# Mutations in a minibinder against a Cyanovirin-N domain-containing protein

The target was the Cyanovirin-N domain-containing protein of Vitrella brassicaformis.

Target sequence: MKTLALLALVFVGVPLSAKAQCRFSSAARTEFTSCPLDTSYIAFDGQRYRALVTLNTCCGNGQYKTRSFTGGFSDVTYCAGPIGSGEYIMTGRWSALGQGGRVEFALRGNEMRGHWWDSSGVQRDWSGTQCCSC

Starting binder: SDEDELNASVAELERKVRRLLARIRRRLRKAKDDDDDDDDEIDDLEENYSRAQKLLKKVREIKGSDNYEKKADDLSDAKELFDYLNHQMQ

Structure prediction before any mutation:
């Protein structure tokens, strides 16, 4: 009774923060940085625009280049994905034109699925594929 | 026609950029008139005003183009930049 409630509180009271549970993965870093990512993202207006993503092997940074402007990535971390998923994870922050927020990419094979967040925490799609001939 | 629709879309973006410039100018005047001035806010507003001015110049160049395939692409690019600037001013 009290033991079951204590286990429930421990189970509920342990925050399941994906950020805090990132296990650094050199394999993830290798895969994310081996080629540019030919991507597209949903912008604030709900329309989709292309961006070429280039992530650096050192220093936790990178850039994305649209036809209109260049943005940056900072605080980039490369993580192992969930066991058995075949995914590699990149987390970080984006910045452009005086704005910024969170970004998370998942890479499986050559396919990238991801999201970005604005300063208000609104989540939007960012997806693509690896393009070694870019 | 498709060309008429494209030209109308460029004209609409030009109007939107002019309204954005007017909004930034009003906020600059208010920020400079308050005793409670934030120098970082004024600097950000002036930078965004300059970006919006450059965007207006670009939209006017698009408006004058006879290459309709390029005009459509350039309009999409200008909309992307407008979206970022407009969102920041909301």
């Amino acid at each position: 009774m009290k033991t079951l409630a204590l286990l429930a509180l421990v189970f509920v009271g342990v925050p399941l923060s994906a950020k805090a549970q990132c296990r650094f993965s050199s394999a993830a870093r290798t895969e994310f940085t081996s080629c540019p990512l030919d991507t597209s993202y949903i912008a604030f207006d709900g329309q989709r625009y292309r961006a070429l993503v280039t992530l650096n092997t050192c220093c936790g940074n990178g850039q994305y280049k649209t036809r209109s402007f260049t943005g940056g990535f900072s605080d980039v971390t490369y993580c192992a994905g969930p066991i058995g998923s075949g995914e590699y994870i990149m987390t970080g922050r984006w910045s452009a034109l005086g704005q910024g927020g969170r970004v998370e990419f998942a890479l499986r094979g050559n396919e990238m699925r991801g999201h970005w967040w604005d300063s208000s925490g609104v989540q939007r799609d960012w997806s693509g594929t690896q393009c070694c001939s870019c | 026609s498709d060309e008429d629709e494209l030209n109308a879309s460029v004209a609409e973006l030009e109007r939107k950029v002019r309204r954005l410039l007017a909004r930034i100018r009003r906020r600059l005047r208010k920020a400079k008139d308050d005793d409670d001035d934030d120098d970082d806010e004024i600097d950000d507003l002036e930078e965004n005003y300059s970006r919006a001015q450059k965007l207006l110049k670009k939209v006017r160049e698009i408006k004058g183009s006879d290459n309709y395939e390029k005009k459509a692409d350039d309009l999409s690019d200008a909309k992307e930049l407008f979206d970022y600037l407009n969102h920041q001013m909301q």

Every structure and every effect on binding reported here was computed, not measured in an experiment.

## D77E/L81W

In the binder's third helix, D77 formed a salt bridge with target R67 and a backbone hydrogen bond to target S68, while L81 grazed target S68 and L97. The D77E/L81W mutant was predicted to bind far more loosely than the starting design and was dropped. It could not be placed reliably on the target, and the effects of the two larger side chains could not be separated.

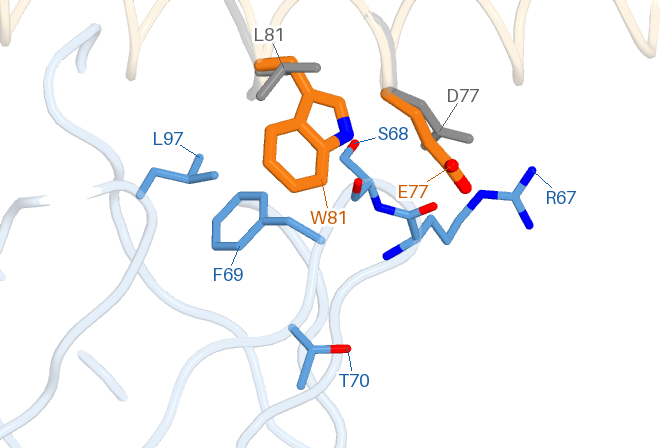
D77E/L81W overlaid on the earlier pose, with old side chains in gray, new ones in orange, and target residues including R67, S68 and L97 in blue. Dashes in these pictures mark polar contacts in a single prediction; the discussion ignores those that don't recur across predictions.

## R25K/Y84V

Binder R25, in the first helix, had no lasting contact with the target, whereas Y84, in the third, lay against target Y41, F44, F69, W94 and L97. R25K/Y84V gave a predicted gain in affinity and became the best design so far. V84 kept the contacts with target F69 and L97 and a backbone hydrogen bond to target Q99, and binder E80 settled against target S68. As K25 also made no lasting contact, valine was the likelier cause, suggesting that this hydrophobic patch did not need a ring.

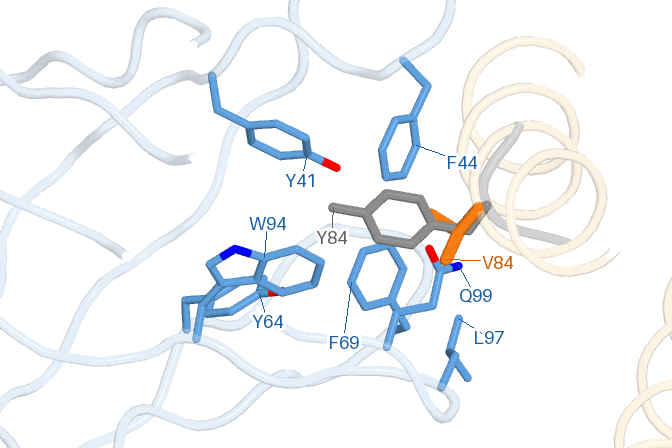
Y84V among target Y41, F44, F69, W94 and L97.

## R51Q/E80K

Binder R51, in the second helix, rested on target L97. E80, in the third, hydrogen-bonded to target Y41, T66 and S68 and lay against target Y49 and F69. Predicted affinity after R51Q/E80K was sharply reduced, and the mutant was discarded. No dependable complex emerged. Lysine cannot accept hydrogen bonds from hydroxyls as glutamate does, a plausible cause, although R51Q may have contributed.

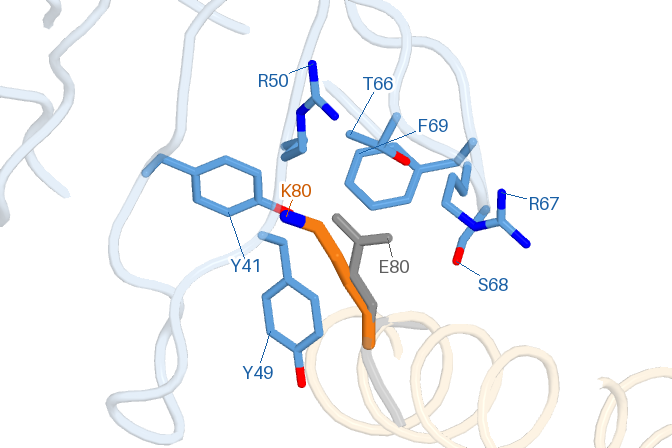
E80K overlaid on the earlier pose, near target Y41, T66 and S68.

## D77E/D83K

Binder D77 paired with target R67, and D83, further along the same helix, hydrogen-bonded to the backbone of target F44 and D45. In models of the complex, D77E/D83K bound far less favorably than the best design so far and was not kept. Its position on the target was uncertain. D77E had now appeared in two poor mutants, hinting that side-chain length mattered there, but neither isolated it.

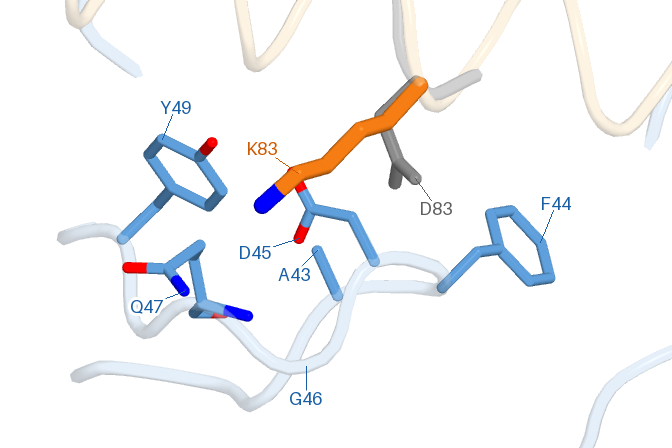
D83K overlaid on the earlier pose, near target F44 and D45.

## D83S

The hydrogen bonds made by binder D83 held its carboxylate close to another, that of target D45. With D83S alone, binding was expected to improve, and the mutation was carried forward. S83 touched target D45 without those hydrogen bonds, and binder V84 gained contact with target F44, though binder E80 sat less snugly against target S68. Relief of charge repulsion probably outweighed the lost bonds.

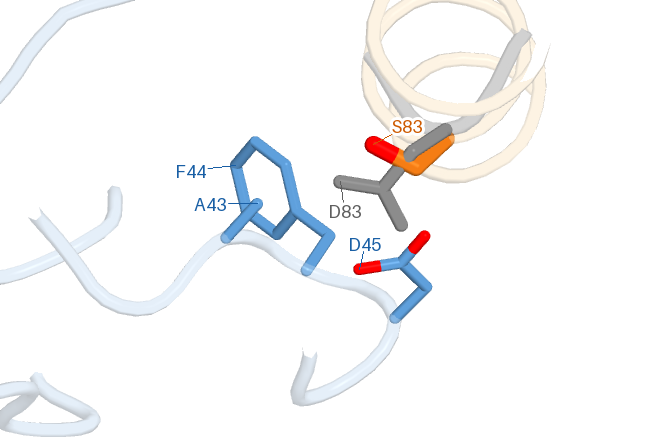
D83S beside target A43, F44 and D45.

## D74N/E80A

Binder D74, in the third helix, only brushed target R67, while E80 bonded to target Y41, T66 and S68. D74N/E80A was predicted to bind much more loosely and was rejected. A80 retained only a contact with target Y49, and binder V84 lost target F44. New interactions, including a hydrogen bond from N74 to target R67, apparently could not make up for the glutamate's network.

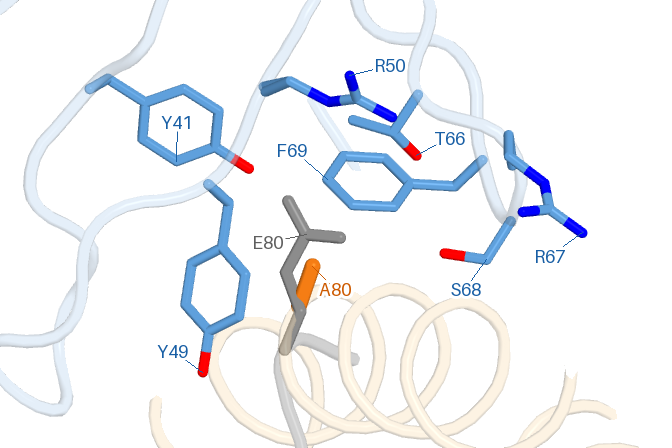
E80A near target Y41, Y49, T66 and S68.

## K79M/Q88R

Binder K79, in the third helix, lay just within reach of target D45 and Y49, and Q88, in the loop beyond it, touched target Q99. The prediction for K79M/Q88R was no real difference in affinity, so neither mutation was kept. M79 remained peripheral. R88 added a hydrogen bond to the backbone of target G98, perhaps offset by the loss of the one between binder D77 and target S68.

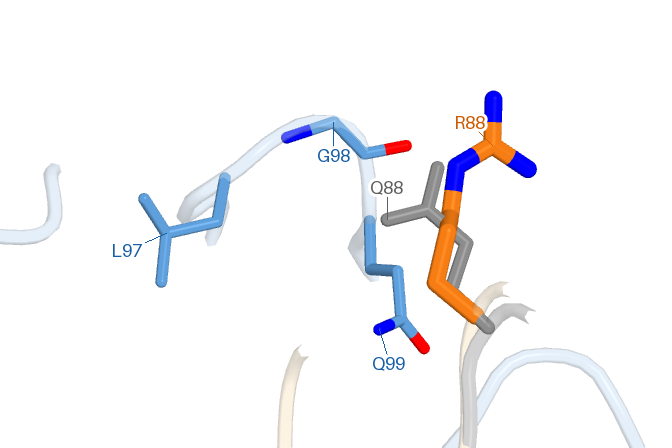
Q88R beside target L97, G98 and Q99.

## K54R/L81Y/M89P

Binder K54, in the second helix, and M89, in the terminal loop, made no stable target contacts, and L81 only skimmed target S68, F69 and L97. Computed affinity after K54R/L81Y/M89P was improved, making this the best design so far. Y81 lay firmly against the residues that leucine had skimmed. P89 lightly touched target Q99, S119 and S120, while R54 stayed out of the interface. Binder V84 and H87 replaced Q88 against target Q99, with H87 adding a backbone hydrogen bond. Tyrosine may have filled spare room and proline may have steadied the loop, but neither was tested alone.

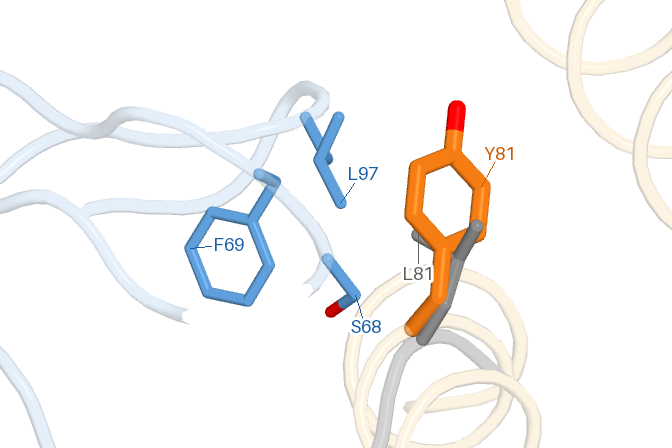
L81Y beside target S68, F69 and L97.

## R51I/E80D/S83P

Binder R51 contacted target L97, E80 bonded to target Y41, T66 and S68, and S83 touched target D45. When modelled, R51I/E80D/S83P bound far less favorably than the best design so far and was set aside. No trustworthy binding geometry was found. Aspartate may have been too short to reach the hydroxyls, and proline may have distorted the helix, with the role of R51I unknown.

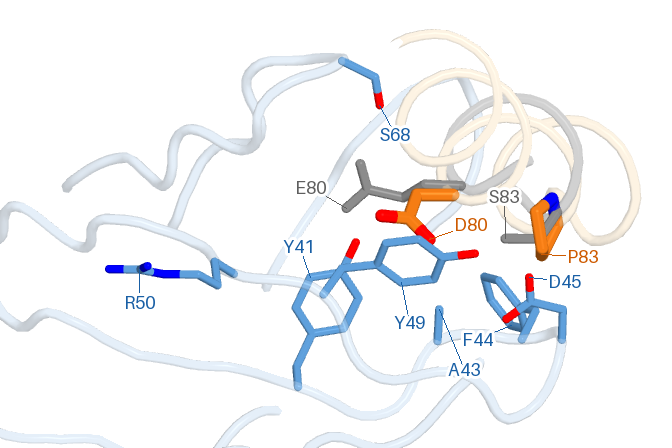
E80D/S83P overlaid on the earlier pose, near target Y41, F44, D45 and S68.

## Y81W/P89E

Binder Y81 covered target S68, F69 and L97, and P89 sat at the edge of target Q99, S119 and S120. Y81W/P89E was expected to compromise binding severely and was not adopted. W81 contacted only target L97, E89 made no lasting contact, and the backbone hydrogen bonds from binder H87 to target Q99 and from binder Q90 to target S120 disappeared. A poorly fitting indole, a looser loop, or both could account for this.

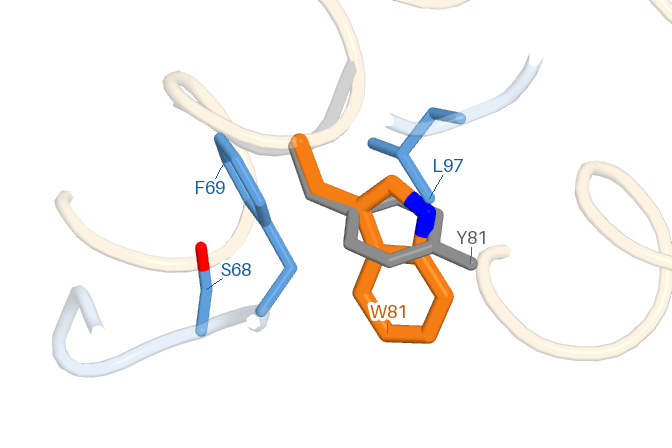
Y81W beside target S68, F69 and L97.

## H87W/Q90N

In the binder's terminal loop, H87 lay against target F44 and Q99, and Q90 made a backbone hydrogen bond to target S120. H87W/Q90N was predicted to bind about as tightly as the best design so far, which was retained. W87 reached further, to target D118 and S120, with no evident benefit. Both positions kept their backbone hydrogen bonds, which may have mattered more than their side chains.

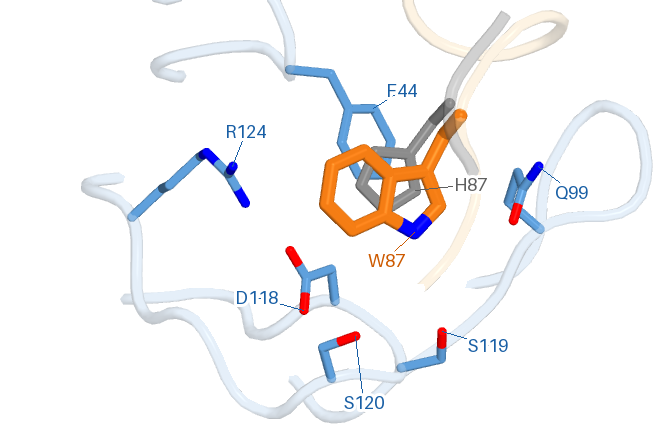
H87W near target F44, Q99, D118 and S120.

## R51M/V84S/L85E

Binder R51 and, marginally, L85 touched target L97, while V84 nestled among target F44, F69, L97 and Q99. R51M/V84S/L85E gave a large predicted loss in affinity and was discarded. The complex was too uncertain for contacts to be assigned. Placing a hydroxyl and a charge beside a hydrophobic patch was probably costly, since both must shed water there, though no single mutation could be blamed.

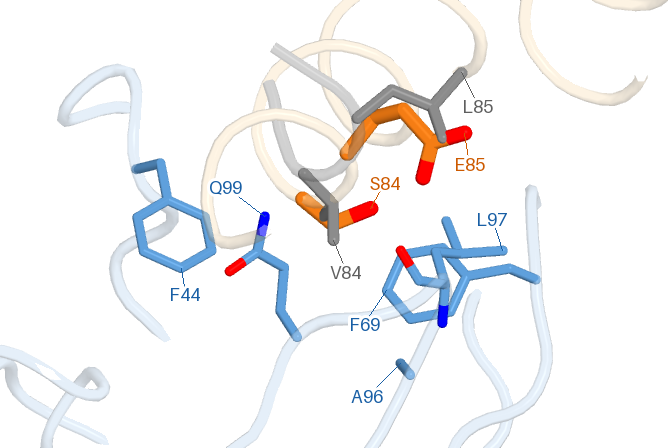
V84S/L85E overlaid on the earlier pose, near target F44, F69 and L97.

## E80R

Binder E80 hydrogen-bonded to target Y41, T66 and S68. Predicted affinity after E80R was greatly reduced, so glutamate stayed. The mutant had no well-defined placement, showing that a change at this position alone could undo the modelled interface. Arginine, a longer, positive hydrogen-bond donor, probably suited neither the hydroxyl cluster nor nearby target R50 and R67.

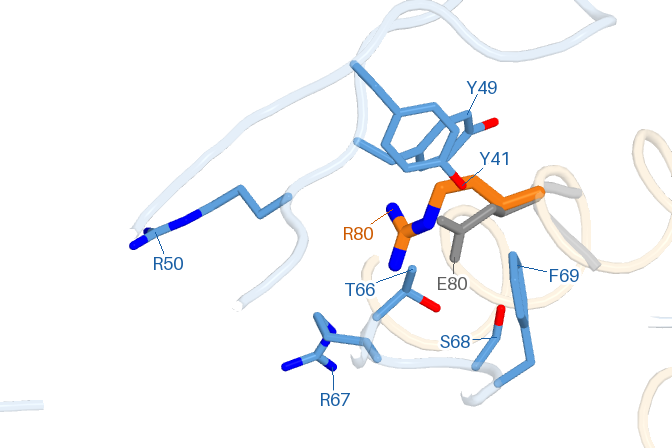
E80R overlaid on the earlier pose, near target Y41, R50, T66, R67 and S68.

## N48F/E80H

Binder N48, in the second helix, made glancing contact with target L97, and E80 engaged target Y41, T66 and S68. In the computed complex, N48F/E80H bound much less favorably than the best design so far and was dropped. F48 found no stable partner. H80 still occupied the site but hydrogen-bonded only to target Y41, suggesting that filling the space could not substitute for the carboxylate.

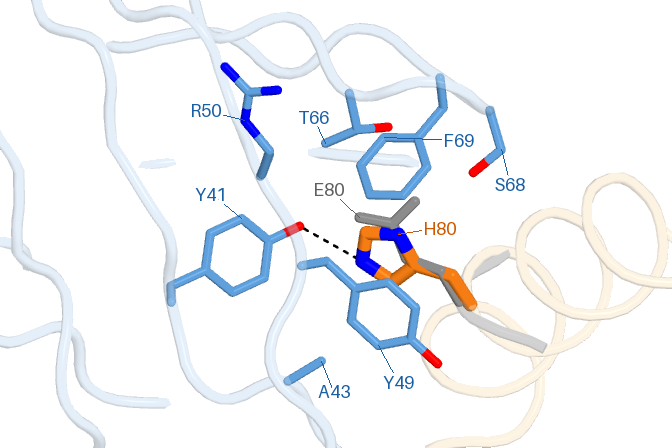
E80H among target Y41, Y49, T66, S68 and F69.

## R51K/V84P

Binder R51 leaned on target L97, and V84 combined hydrophobic contacts with a backbone hydrogen bond to target Q99. With R51K/V84P, binding was expected to be badly impaired, and the mutant was rejected. No reliable complex was obtained. Proline lacks the amide hydrogen that a helix uses, making it a likelier cause than the conservative R51K.

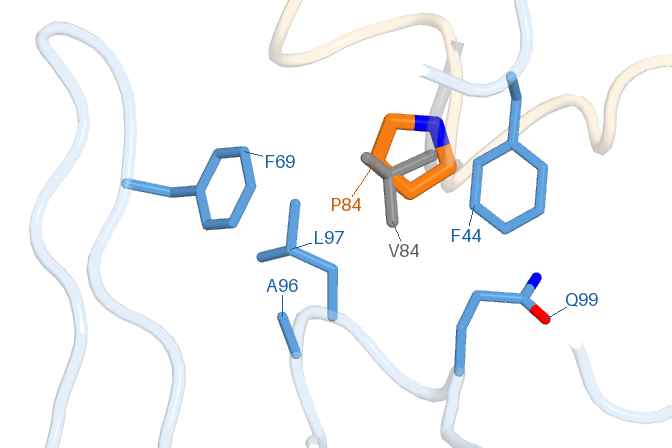
V84P overlaid on the earlier pose, near target F44, F69, L97 and Q99.

## E80K

E80K, previously paired with R51Q, was made alone, again replacing the binder's link to target Y41, T66 and S68. The mutant was predicted to bind far more loosely and was not kept. It could not be positioned with confidence. Lysine was therefore sufficient for a large predicted loss, probably because it reversed the charge and removed the hydrogen-bond acceptors.

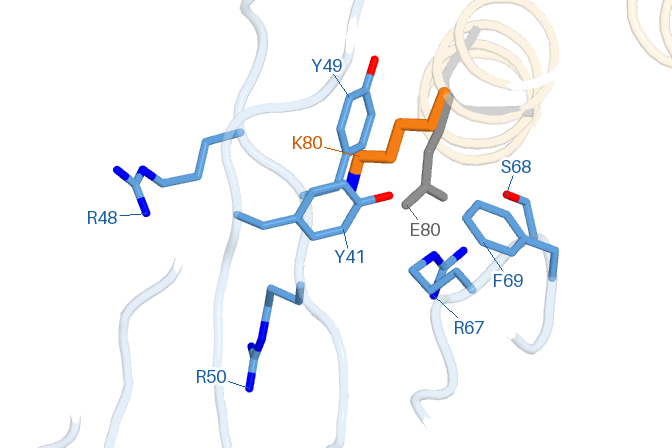
E80K overlaid on the earlier pose, near target Y41, R50, R67 and S68.

## S76F/V84F

Binder S76, in the third helix, scarcely reached target Y49, and V84 contacted target F44, F69, L97 and Q99. S76F/V84F made no real difference to predicted affinity and was not carried forward. F76 lay against target Y49 and F84 added target Y41 and W94, while binder D77 lost its hydrogen bond to target S68. The patch seemed to accommodate a ring, but the additional contacts brought no net gain.

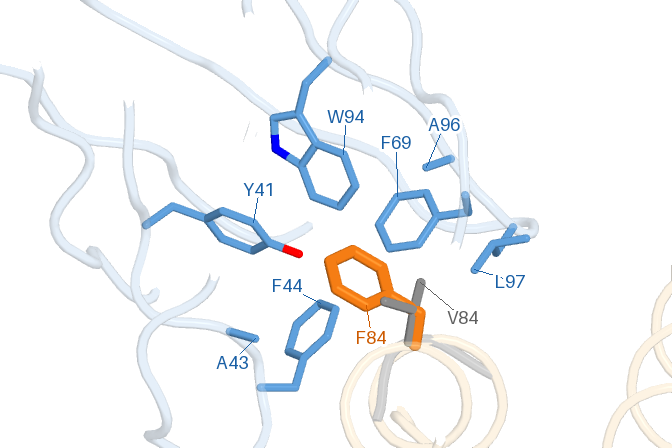
V84F among target Y41, F44, F69, W94 and L97.

## R25K/K54R/L81Y/D83S/Y84V/M89P

The best design overall combined R25K/Y84V, D83S and K54R/L81Y/M89P. It was predicted to bind far more tightly than the starting design, and its interface was modelled with confidence.

Final binder: SDEDELNASVAELERKVRRLLARIKRRLRKAKDDDDDDDDEIDDLEENYSRAQRLLKKVREIKGSDNYEKKADDLSDAKEYFSVLNHQPQ

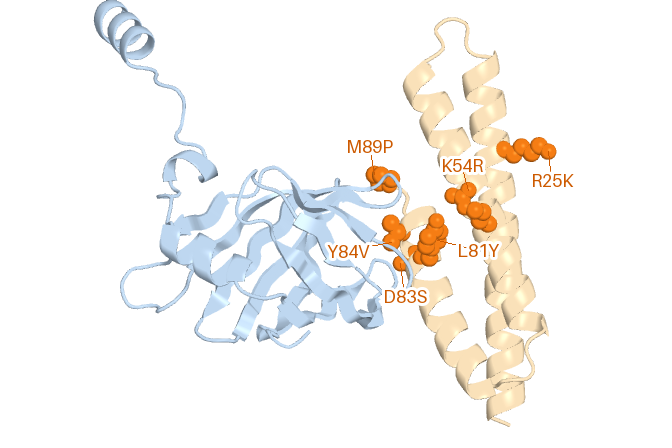
The whole final complex, with the target in pale blue, the binder in pale orange, and side chains that differ from the start as orange spheres.

The predictions favored an interface carried by the binder's third helix and terminal loop, with glutamate at position 80 bonding to target Y41, T66 and S68. Every mutant that replaced it fared far worse, whether with lysine or arginine alone, or with alanine, aspartate or histidine alongside other mutations. Binder D77, paired with target R67, and binder R51, on target L97, were also retained, although neither was changed in isolation.

Nearby, the favored designs had tyrosine at binder position 81 against target S68, F69 and L97, and a nonpolar residue at 84 against target F44, F69 and L97, where valine sufficed. At 83, beside target D45, small neutral serine was preferred to aspartate, the only predicted gain traced to a single mutation. The favored loop had proline at 89 and backbone hydrogen bonds from 87 and 90 to target Q99 and S120.

Beyond losing E80 or placing an acid at 83, the predictions argued against tryptophan at 81, polar or charged replacements at 84 and 85, and proline within the third helix, though the evidence for these came only from combined mutations.